User: The target is a phosphoribosyltransferase domain-containing protein from Actinomycetes: MLFNDRDDAGRRLAEALRSYGARHPVVLGLPRGGVPVAFHVAQELDAPLDVVVVRKLGVPGHRELAFGALGEGGVRVINEDVVRRGGLRPQDMAEVERTETASLVDQAHRFRAGRPRLPVAGRTAILVDDGVATGATAAAACEVVRAQGATHIVMATPVAPPDAAARLSASADELVCLSTPPAFSSVGQWYRDFSQTPDSVVIALLAARSPGPTPDPPAGDRHPP

The starting design is a 63-residue minibinder: LGPDEEYLRIVRKTGGGEDVLEITYERPGLKLVFFVLAENAEENVREALALIHRLAEARRARQ

The predicted pose of the binder on its target:
């Protein structure tokens, strides 16, 4: 399945998720490219939209391996098996966490531009990315959002290979994929247009789904849907 | 869905401009939703069911 762009993928994913509106979910886009896709989902479900900001905690000397993840609100998820098998010392872990905390705070500040973080505790959360290659970041996001108190996790993406789908199904209660191609080189191979999503687009899309719209203008200019 | 029930549903959808099969697997604690082209359906469904089986078994092993 080939998508024209993230708007096309987002509309198709939103259609697949139409029945989820009855769960009154929150929709969380993985920045940056997941946010345009998530916007269409949030719009279809009449649901609030936010970004999910996570930082993987890389094993020193083996940055491709993660011993945990950080999320906003002081959330910390640690993979005890990786810590034990890697022989990680508490001071080495704390140094990685300090560095990644600074990056987390900076990234969240940029995208929210003064808006408060959307609460997820007690909610169904629908996490959305534009595609998933290894699944490591998306799985970490699922684990972080669950640690933030979400009671049900739906991971949704237009495209993920079988091995990534396996990782995601371990971290989420529901997995929705529009395509699971076995021959997978990159996310962008499944898009005709996969241009980078600027920070300004992320900020604008989050603002467009903010709670409490401005009151209607005076009579004579109001339209029906 | 009862605690001992699993269900598998295949729904053909043509209204979105492509002819696809929506394949849903569900049991307590796990739901998987995948899509395949209706073209070459026998092979595409077989591959999707093999993936579903693999993921469902892996989830049981972790539980």
């Amino acid at each position: 399945m080939l998508f024209n762009d993230r708007d096309d993928a987002g509309r198709r994913l939103a259609e697949a998720l139409r029945s989820y509106g009855a769960r009154h979910p929150v929709v969380l886009g993985l920045p940056r490219g997941g946010v345009p896709v998530a916007f269409h989902v949030a719009q279809e479900l009449d649901a609030p939209l936010d970004v999910v900001v996570v930082r993987k905690l890389g094993v020193p000397g083996h940055r491709e391996l993660a011993f945990g993840a950080l999320g906003e609100g002081g959330v910390r998820v640690i993979n005890e098996d990786v810590v034990r098998r890697g022989g990680l010392r508490p001071q080495d872990m704390a140094e990685v966490e300090r560095t990644e905390t600074a990056s987390l705070v900076d990234q969240a500040h940029r995208f929210r531009a003064g808006r408060p973080r959307l609460p997820v505790a007690g909610r169904t959360a629908i996490l959305v990315d534009d595609g998933v290659a290894t699944g490591a970041t998306a799985a970490a996001a699922c684990e972080v959002v669950r640690a933030q108190g979400a009671t049900h996790i739906v991971m949704a993406t237009p495209v993920a290979p079988p091995d990534a789908a396996a990782r995601l199904s371990a971290s989420a209660d529901e997995l929705v994929c529009l395509s699971t191609p076995p021959a997978f080189s990159s996310v962008g191979q499944w898009y005709r247009d996969f241009s980078q999503t600027p920070d300004s687009v992320v900020i604008a899309l989050l603002a467009a789904r903010s709670p409490g719209p401005t009151p209607d203008p005076p009579a004579g200019d109001r339209h029906p849907p | 869905l009862g605690p001992d029930e699993e269900y598998l549903r295949i729904v053909r959808k043509t209204g979105g401009g492509e002819d696809v099969l929506e394949i849903t697997y569900e049991r307590p604690g796990l739901k998987l939703v995948f899509f395949v082209l209706a073209e070459n359906a026998e092979e595409n469904v077989r591959e999707a069911l093999a993936l579903i089986h693999r993921l469902a078994e892996a989830r049981r092993a972790r539980q």

How does it sit on the target?

Advisor: The structures, and every verdict on whether binding rises, falls or holds, are computed rather than measured. The binder's third strand pairs with a target strand through backbone hydrogen bonds from binder Lys31 and Val33, while its Leu32, Phe34 and Phe35 add side-chain packing. The binder's helix lies against the target from Pro162 to Ala172, and binder Glu18 forms a salt bridge with target Arg12.

User: In the binder's helix, Leu55 touches target Ala165 and Ala166, and Arg62 touches target Ala170. Would Leu55Lys with Arg62Ala change binding?

Advisor: Yes, predicted binding is far weaker, with no reliable pose. A charge may sit badly against alanines, but either substitution could be responsible.

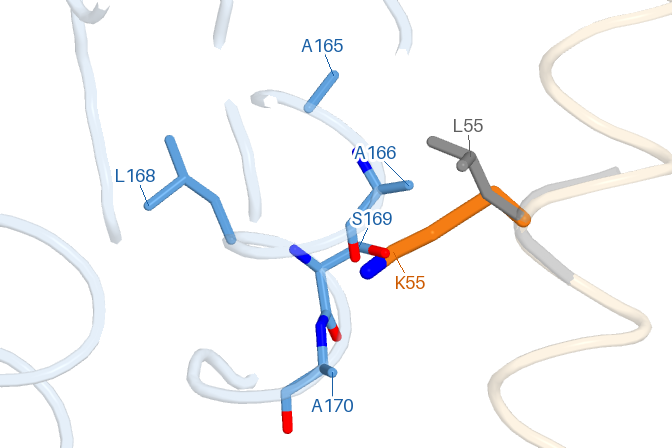
Leu55Lys is overlaid on the earlier pose, with the old side chain gray, the new one orange, and target residues including Ala165 and Ala166 blue. Only one of the repeated predictions is pictured each time, with dashes for its possible hydrogen bonds; the text follows the consensus of the predictions, so the two can differ.

User: Binder Lys31 bonds to the backbone of target Asp173 and Leu175 and touches Glu174; binder Arg54 forms a salt bridge with target Asp163. Does Lys31Ile with Arg54Lys improve, impair or maintain binding?

Advisor: It is predicted to impair binding severely, and no dependable pose emerges. Losing a positive charge beside target Glu174 or shortening the reach toward Asp163 could each matter.

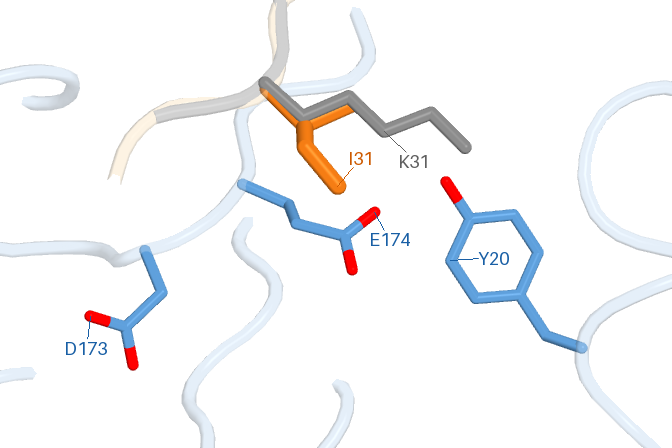
Lys31Ile is shown with target Tyr20, Asp173 and Glu174.

User: Binder Val33 pairs with target Leu175 and Cys177 and rests on Val176. What is expected of Val33Ile?

Advisor: Expected binding is much impaired relative to the start. The same contacts persist, so they do not explain the drop.

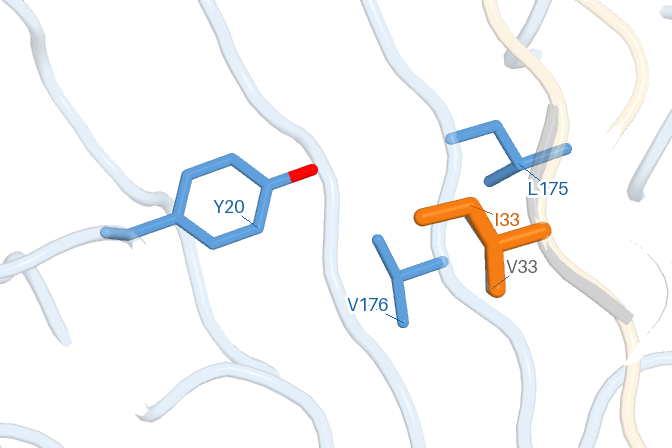
Val33Ile is shown with target Tyr20, Leu175 and Val176.

User: Does Leu55Tyr, replacing the leucine against target Ala165 and Ala166, impair binding?

Advisor: Yes, predicted binding falls sharply, and the binder cannot be placed with confidence. The ring may be too bulky where the two helices meet.

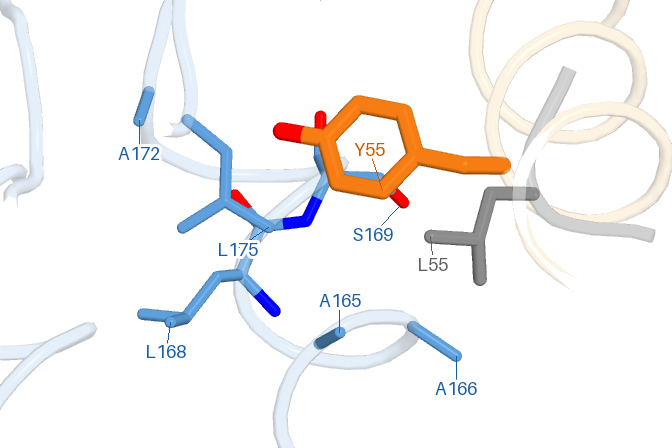
Leu55Tyr appears near target Ala165, Ala166 and Ser169.

User: Gly29, in a binder loop, only grazes target Asp173. Would Gly29His make any difference?

Advisor: Yes, modelled binding is weaker. Histidine also just grazes that aspartate, while binder Phe35 gains a backbone hydrogen bond to target Cys177. Neither explains the loss, though the loop may need glycine's flexibility.

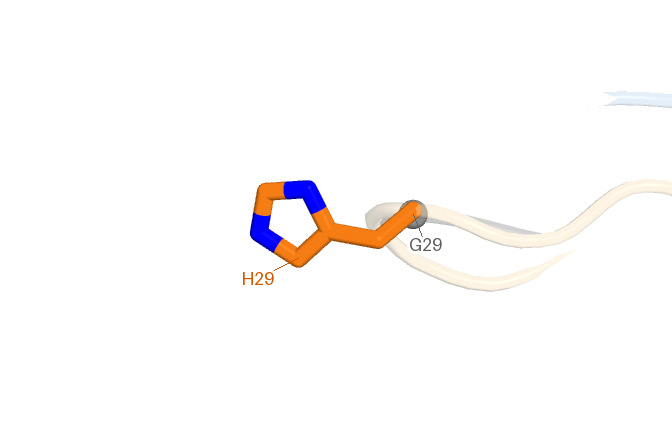
Gly29His is shown with no target residue near enough to draw.

User: Binder Leu32 lies against target Leu175, and binder Arg54 pairs with target Asp163. What is the estimate for Leu32Ile with Arg54Ser?

Advisor: It is expected to impair binding greatly. Isoleucine hardly reaches target Leu175, serine makes no lasting contact, and binder Leu51 loses target Thr180. The missing salt bridge is a plausible cause, but this round cannot separate the substitutions.

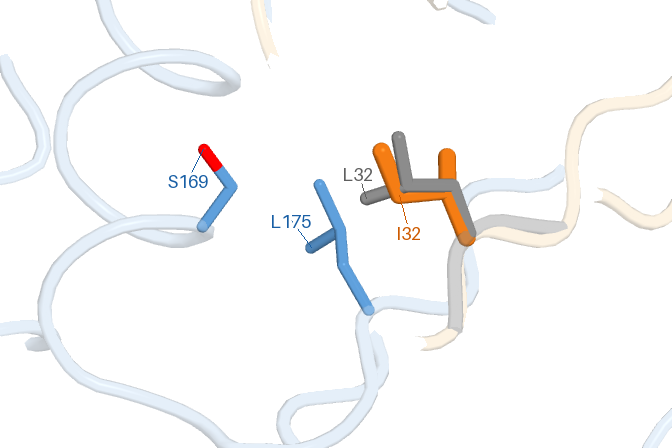
Leu32Ile is shown with target Ser169 and Leu175.

User: Leu30, on the binder's third strand, brushes target Ser169 and Asp173, while binder Leu55 meets target Ala165 and Ala166. What is expected of Leu30Tyr with Leu55His?

Advisor: Predicted binding is far poorer than at the start, with no trustworthy pose. Histidine may suit the alanines as poorly as tyrosine seems to, though its share is unknown.

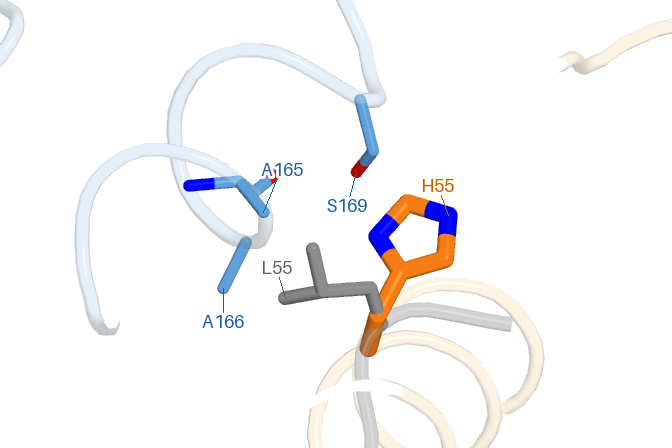
Leu55His is shown with target Ala165, Ala166 and Ser169.

User: Binder Phe35 sits against target Ala16 and Leu178. Does Phe35Ile impair binding?

Advisor: Yes, the predicted loss is large, and no pose is convincing. A shorter, branched side chain may fail to span those two residues.

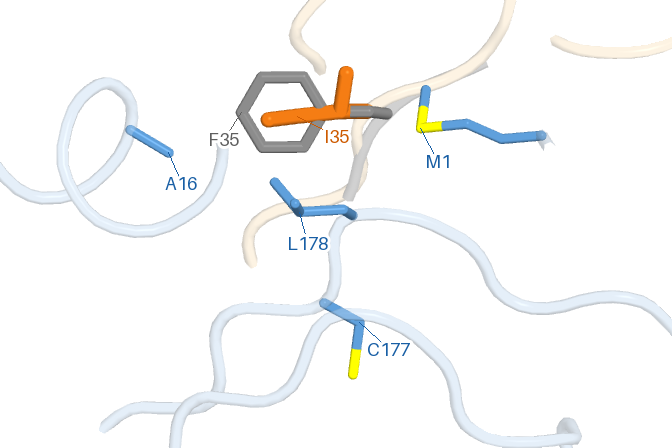
Phe35Ile is overlaid on the earlier pose near target Ala16, Cys177 and Leu178.

User: Would Phe35Ser, at that same contact with target Ala16 and Leu178, change binding?

Advisor: Yes, computed binding is far weaker, again without a reliable pose. Small, polar serine probably cannot replace the ring's nonpolar surface.

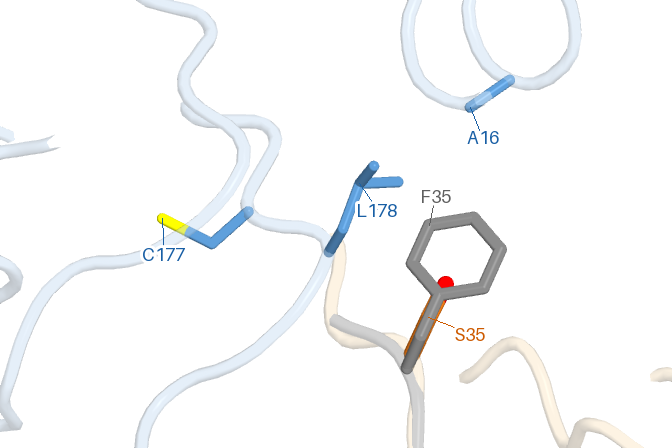
Phe35Ser is overlaid on the earlier pose near target Ala16, Cys177 and Leu178.

User: Leu51, in the binder's helix, contacts target Pro162 and Thr180. Does Leu51Asp improve, impair or maintain binding?

Advisor: It is predicted to impair binding heavily, leaving the binder's placement uncertain. Aspartate presumably gives up hydrophobic packing and brings a charge that is costly to bury.

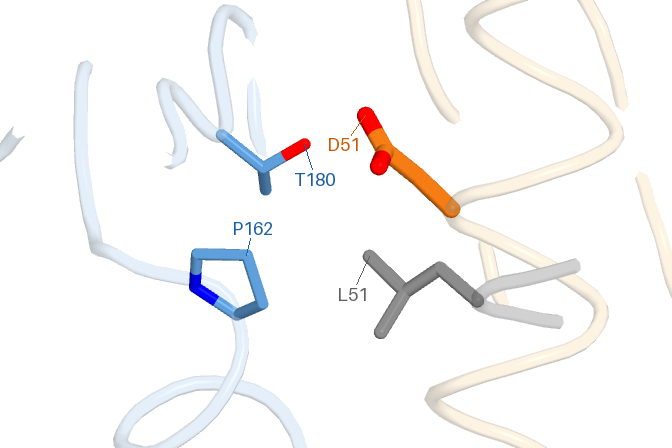
Leu51Asp is shown with target Pro162 and Thr180.

User: What is expected of Leu55Ile, at the contact with target Ala165 and Ala166?

Advisor: Predicted binding is improved relative to the start, making this the best design so far. Isoleucine settles against target Ala166 and Ser169. Binder Arg54 adds packing against target Asp163, although binder Arg59 loses its hydrogen bond to target Ala172. A compact nonpolar side chain branching nearer the backbone may fit this helix face better.

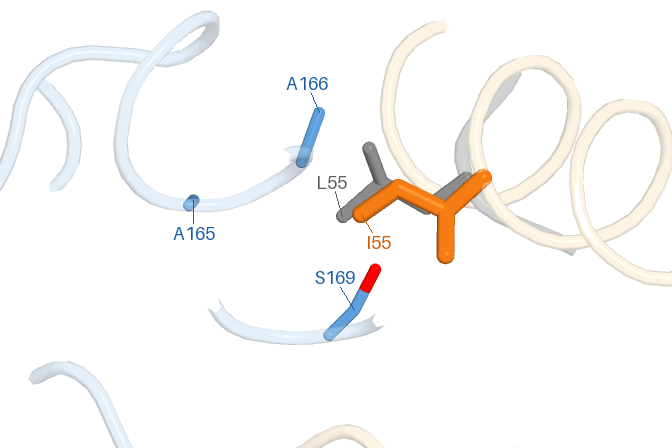
Leu55Ile is shown with target Ala165, Ala166 and Ser169.

User: With Ile55 carried forward, does Val33Ser impair binding? The valine pairs with target Leu175 and Cys177 and touches Val176.

Advisor: Yes, predicted binding is greatly impaired. The contacts are unchanged and offer no explanation. Since isoleucine also loses, both valine's size and its nonpolar character may matter.

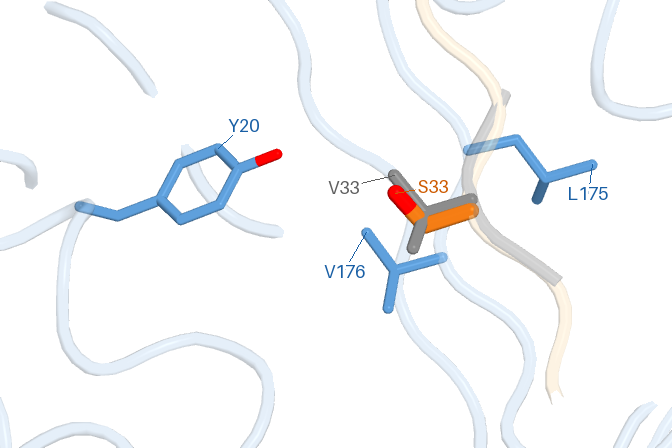
Val33Ser is shown with target Tyr20, Leu175 and Val176.

User: Gly15, on the binder's first strand, skims target Glu15, and binder Leu32 rests on target Leu175. Would Gly15Asn with Leu32Ile change binding?

Advisor: Yes, predicted binding is stronger, and both are carried forward. Asparagine lies against target Arg12 and hydrogen-bonds to its backbone, while isoleucine scarcely meets target Leu175. Binder Gly16 gains a backbone hydrogen bond to target Glu15 and binder Phe34 reaches target Ala165, but binder Arg54 loses its added packing. The new hydrogen bonds may drive the gain, though this round alone cannot assign credit.

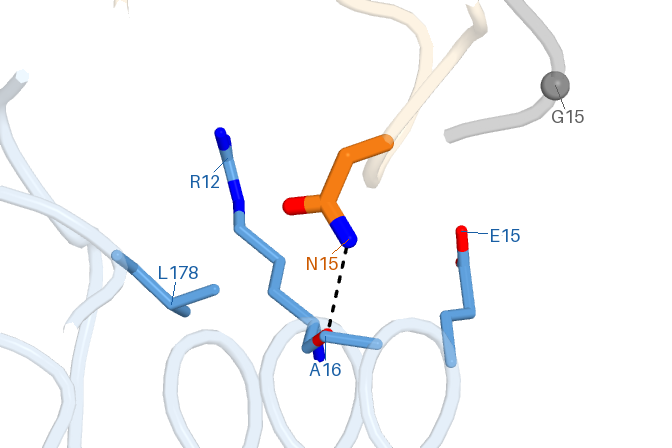
Gly15Asn appears near target Arg12, Glu15 and Ala16, with the old binder overlaid on the new pose.

User: Binder Leu30 only brushes target Ser169 and Asp173. What is expected of Leu30Gly?

Advisor: Expected binding is much weaker than in the best design so far. Glycine grazes only the aspartate. Binder Ile32 gains packing against target Leu175, but binder Phe34 loses target Ala165, Leu175 and Thr180. Glycine may loosen the strand, disturbing contacts farther along it.

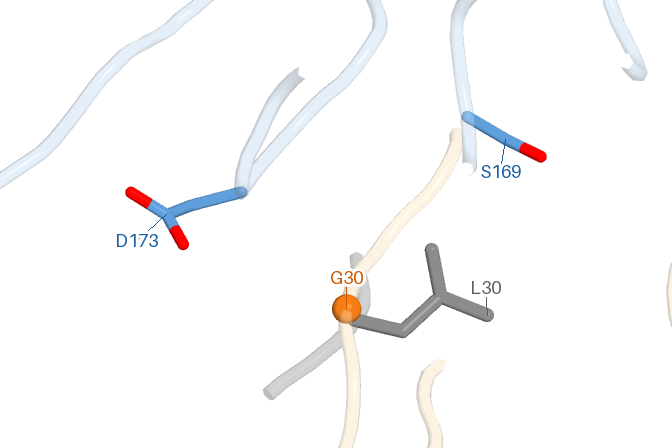
Leu30Gly is shown with target Ser169 and Asp173.

User: Binder Pro28, in a loop, has no stable target contact. Binder Phe35 touches target Ala16 and Leu178 and now bonds to the backbone of Cys177. Does Pro28Ala with Phe35Val impair binding?

Advisor: Yes, computed binding drops steeply. Valine keeps the backbone bond and target Leu178 but misses Ala16, and binder Phe34 loses target Ala165. Shorter reach is a plausible cause, though removing the proline may contribute.

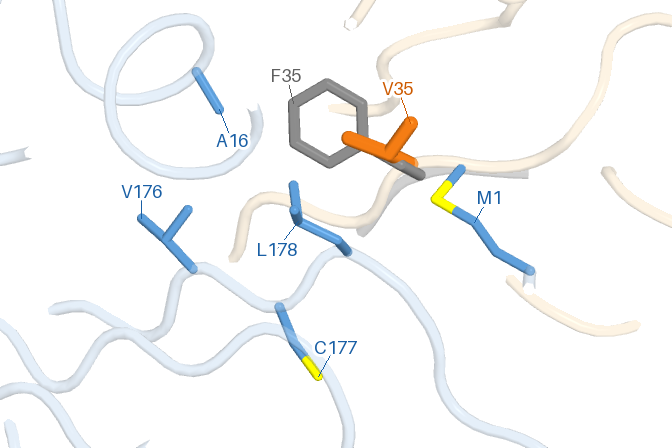
Phe35Val appears near target Ala16, Cys177 and Leu178.

User: Binder Asn15 holds target Arg12, and binder Phe35 spans target Ala16 and Leu178. Would Asn15Ile with Phe35Ile change binding?

Advisor: Yes, it is predicted to be weaker. Binder Ile15 touches target Arg12 and Ala16 without the hydrogen bond. Binder Ile35 keeps target Cys177 and Leu178 but not Ala16, and binder Phe34 loses target Ala165. Either substitution could account for the decline.

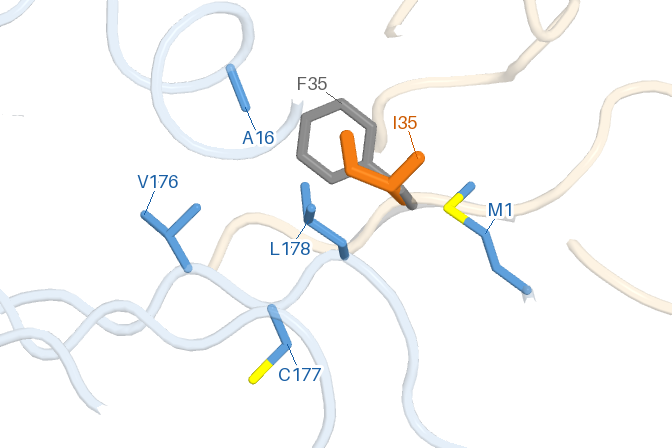
Phe35Ile appears near target Ala16, Cys177 and Leu178.

User: Binder Ile32 hardly reaches target Leu175. Does Ile32Leu improve, impair or maintain binding?

Advisor: Predicted binding improves, and the substitution is kept. Leucine restores packing against target Leu175, probably because its bulk sits farther from the backbone, and binder Arg54 again presses against target Asp163. This design differs from the Leu55Ile variant only by Gly15Asn, which supports a predicted benefit from the asparagine itself.

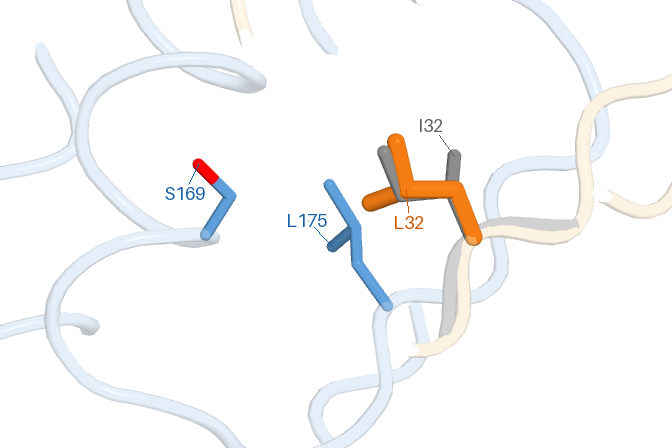
Ile32Leu is shown with target Ser169 and Leu175.

User: Binder Leu30 lightly touches target Ser169, Ala172 and Asp173, and binder Phe35 spans target Ala16 and Leu178. What is expected of Leu30Phe with Phe35Leu?

Advisor: Modelled binding is far poorer than in the best design so far. Binder Phe30 leans on target Ser169 and Leu175, while binder Phe34 loses target Leu175 and Thr180. Binder Leu35 retains target Cys177 and Leu178 but misses Ala16. The new ring may displace binder Phe34, or the leucine may be too short.

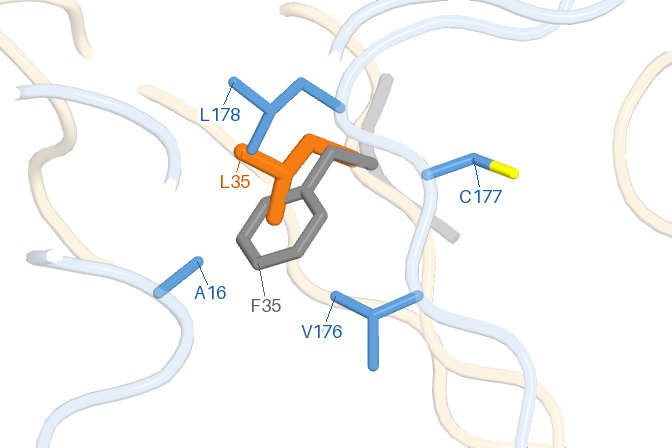
Phe35Leu appears near target Ala16, Cys177 and Leu178.

User: Which design is best overall?

Advisor: The one carrying Gly15Asn and Leu55Ile, with a confidently modelled interface and far better predicted binding than the start: LGPDEEYLRIVRKTNGGEDVLEITYERPGLKLVFFVLAENAEENVREALALIHRIAEARRARQ

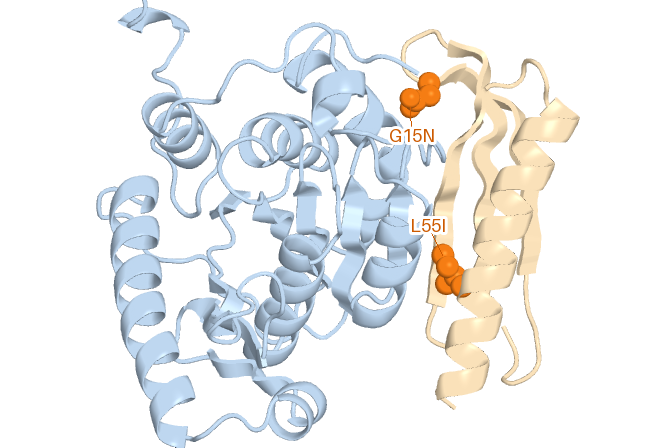
The final complex shows the target in pale blue and the binder in pale orange, with the Gly15Asn and Leu55Ile side chains as orange spheres.

User: What does this target want from a binder?

Advisor: The predictions favor a strand whose positions 31, 33 and 35 pair with the backbone of target Asp173, Leu175 and Cys177. Along that binder strand, they favor leucine at 32, valine at 33 and phenylalanine at 35, whose ring reaches both target Ala16 and Leu178. Binder Phe34 also supplies packing, though no round varies it.

In the binder's helix, they favor nonpolar Leu51 against target Pro162 and Thr180, and compact Ile55 against target Ala166 and Ser169. Binder Arg54 supplies a salt bridge to target Asp163, although its value is never isolated. On the binder's first strand, Asn15 adds a hydrogen bond to the backbone of target Arg12.

In the binder, the predictions argue against histidine at 29, glycine at 30, isoleucine at 32, a larger or polar residue at 33, smaller side chains at 35, a negative charge at 51, and a bulky ring or possibly a charge at 55.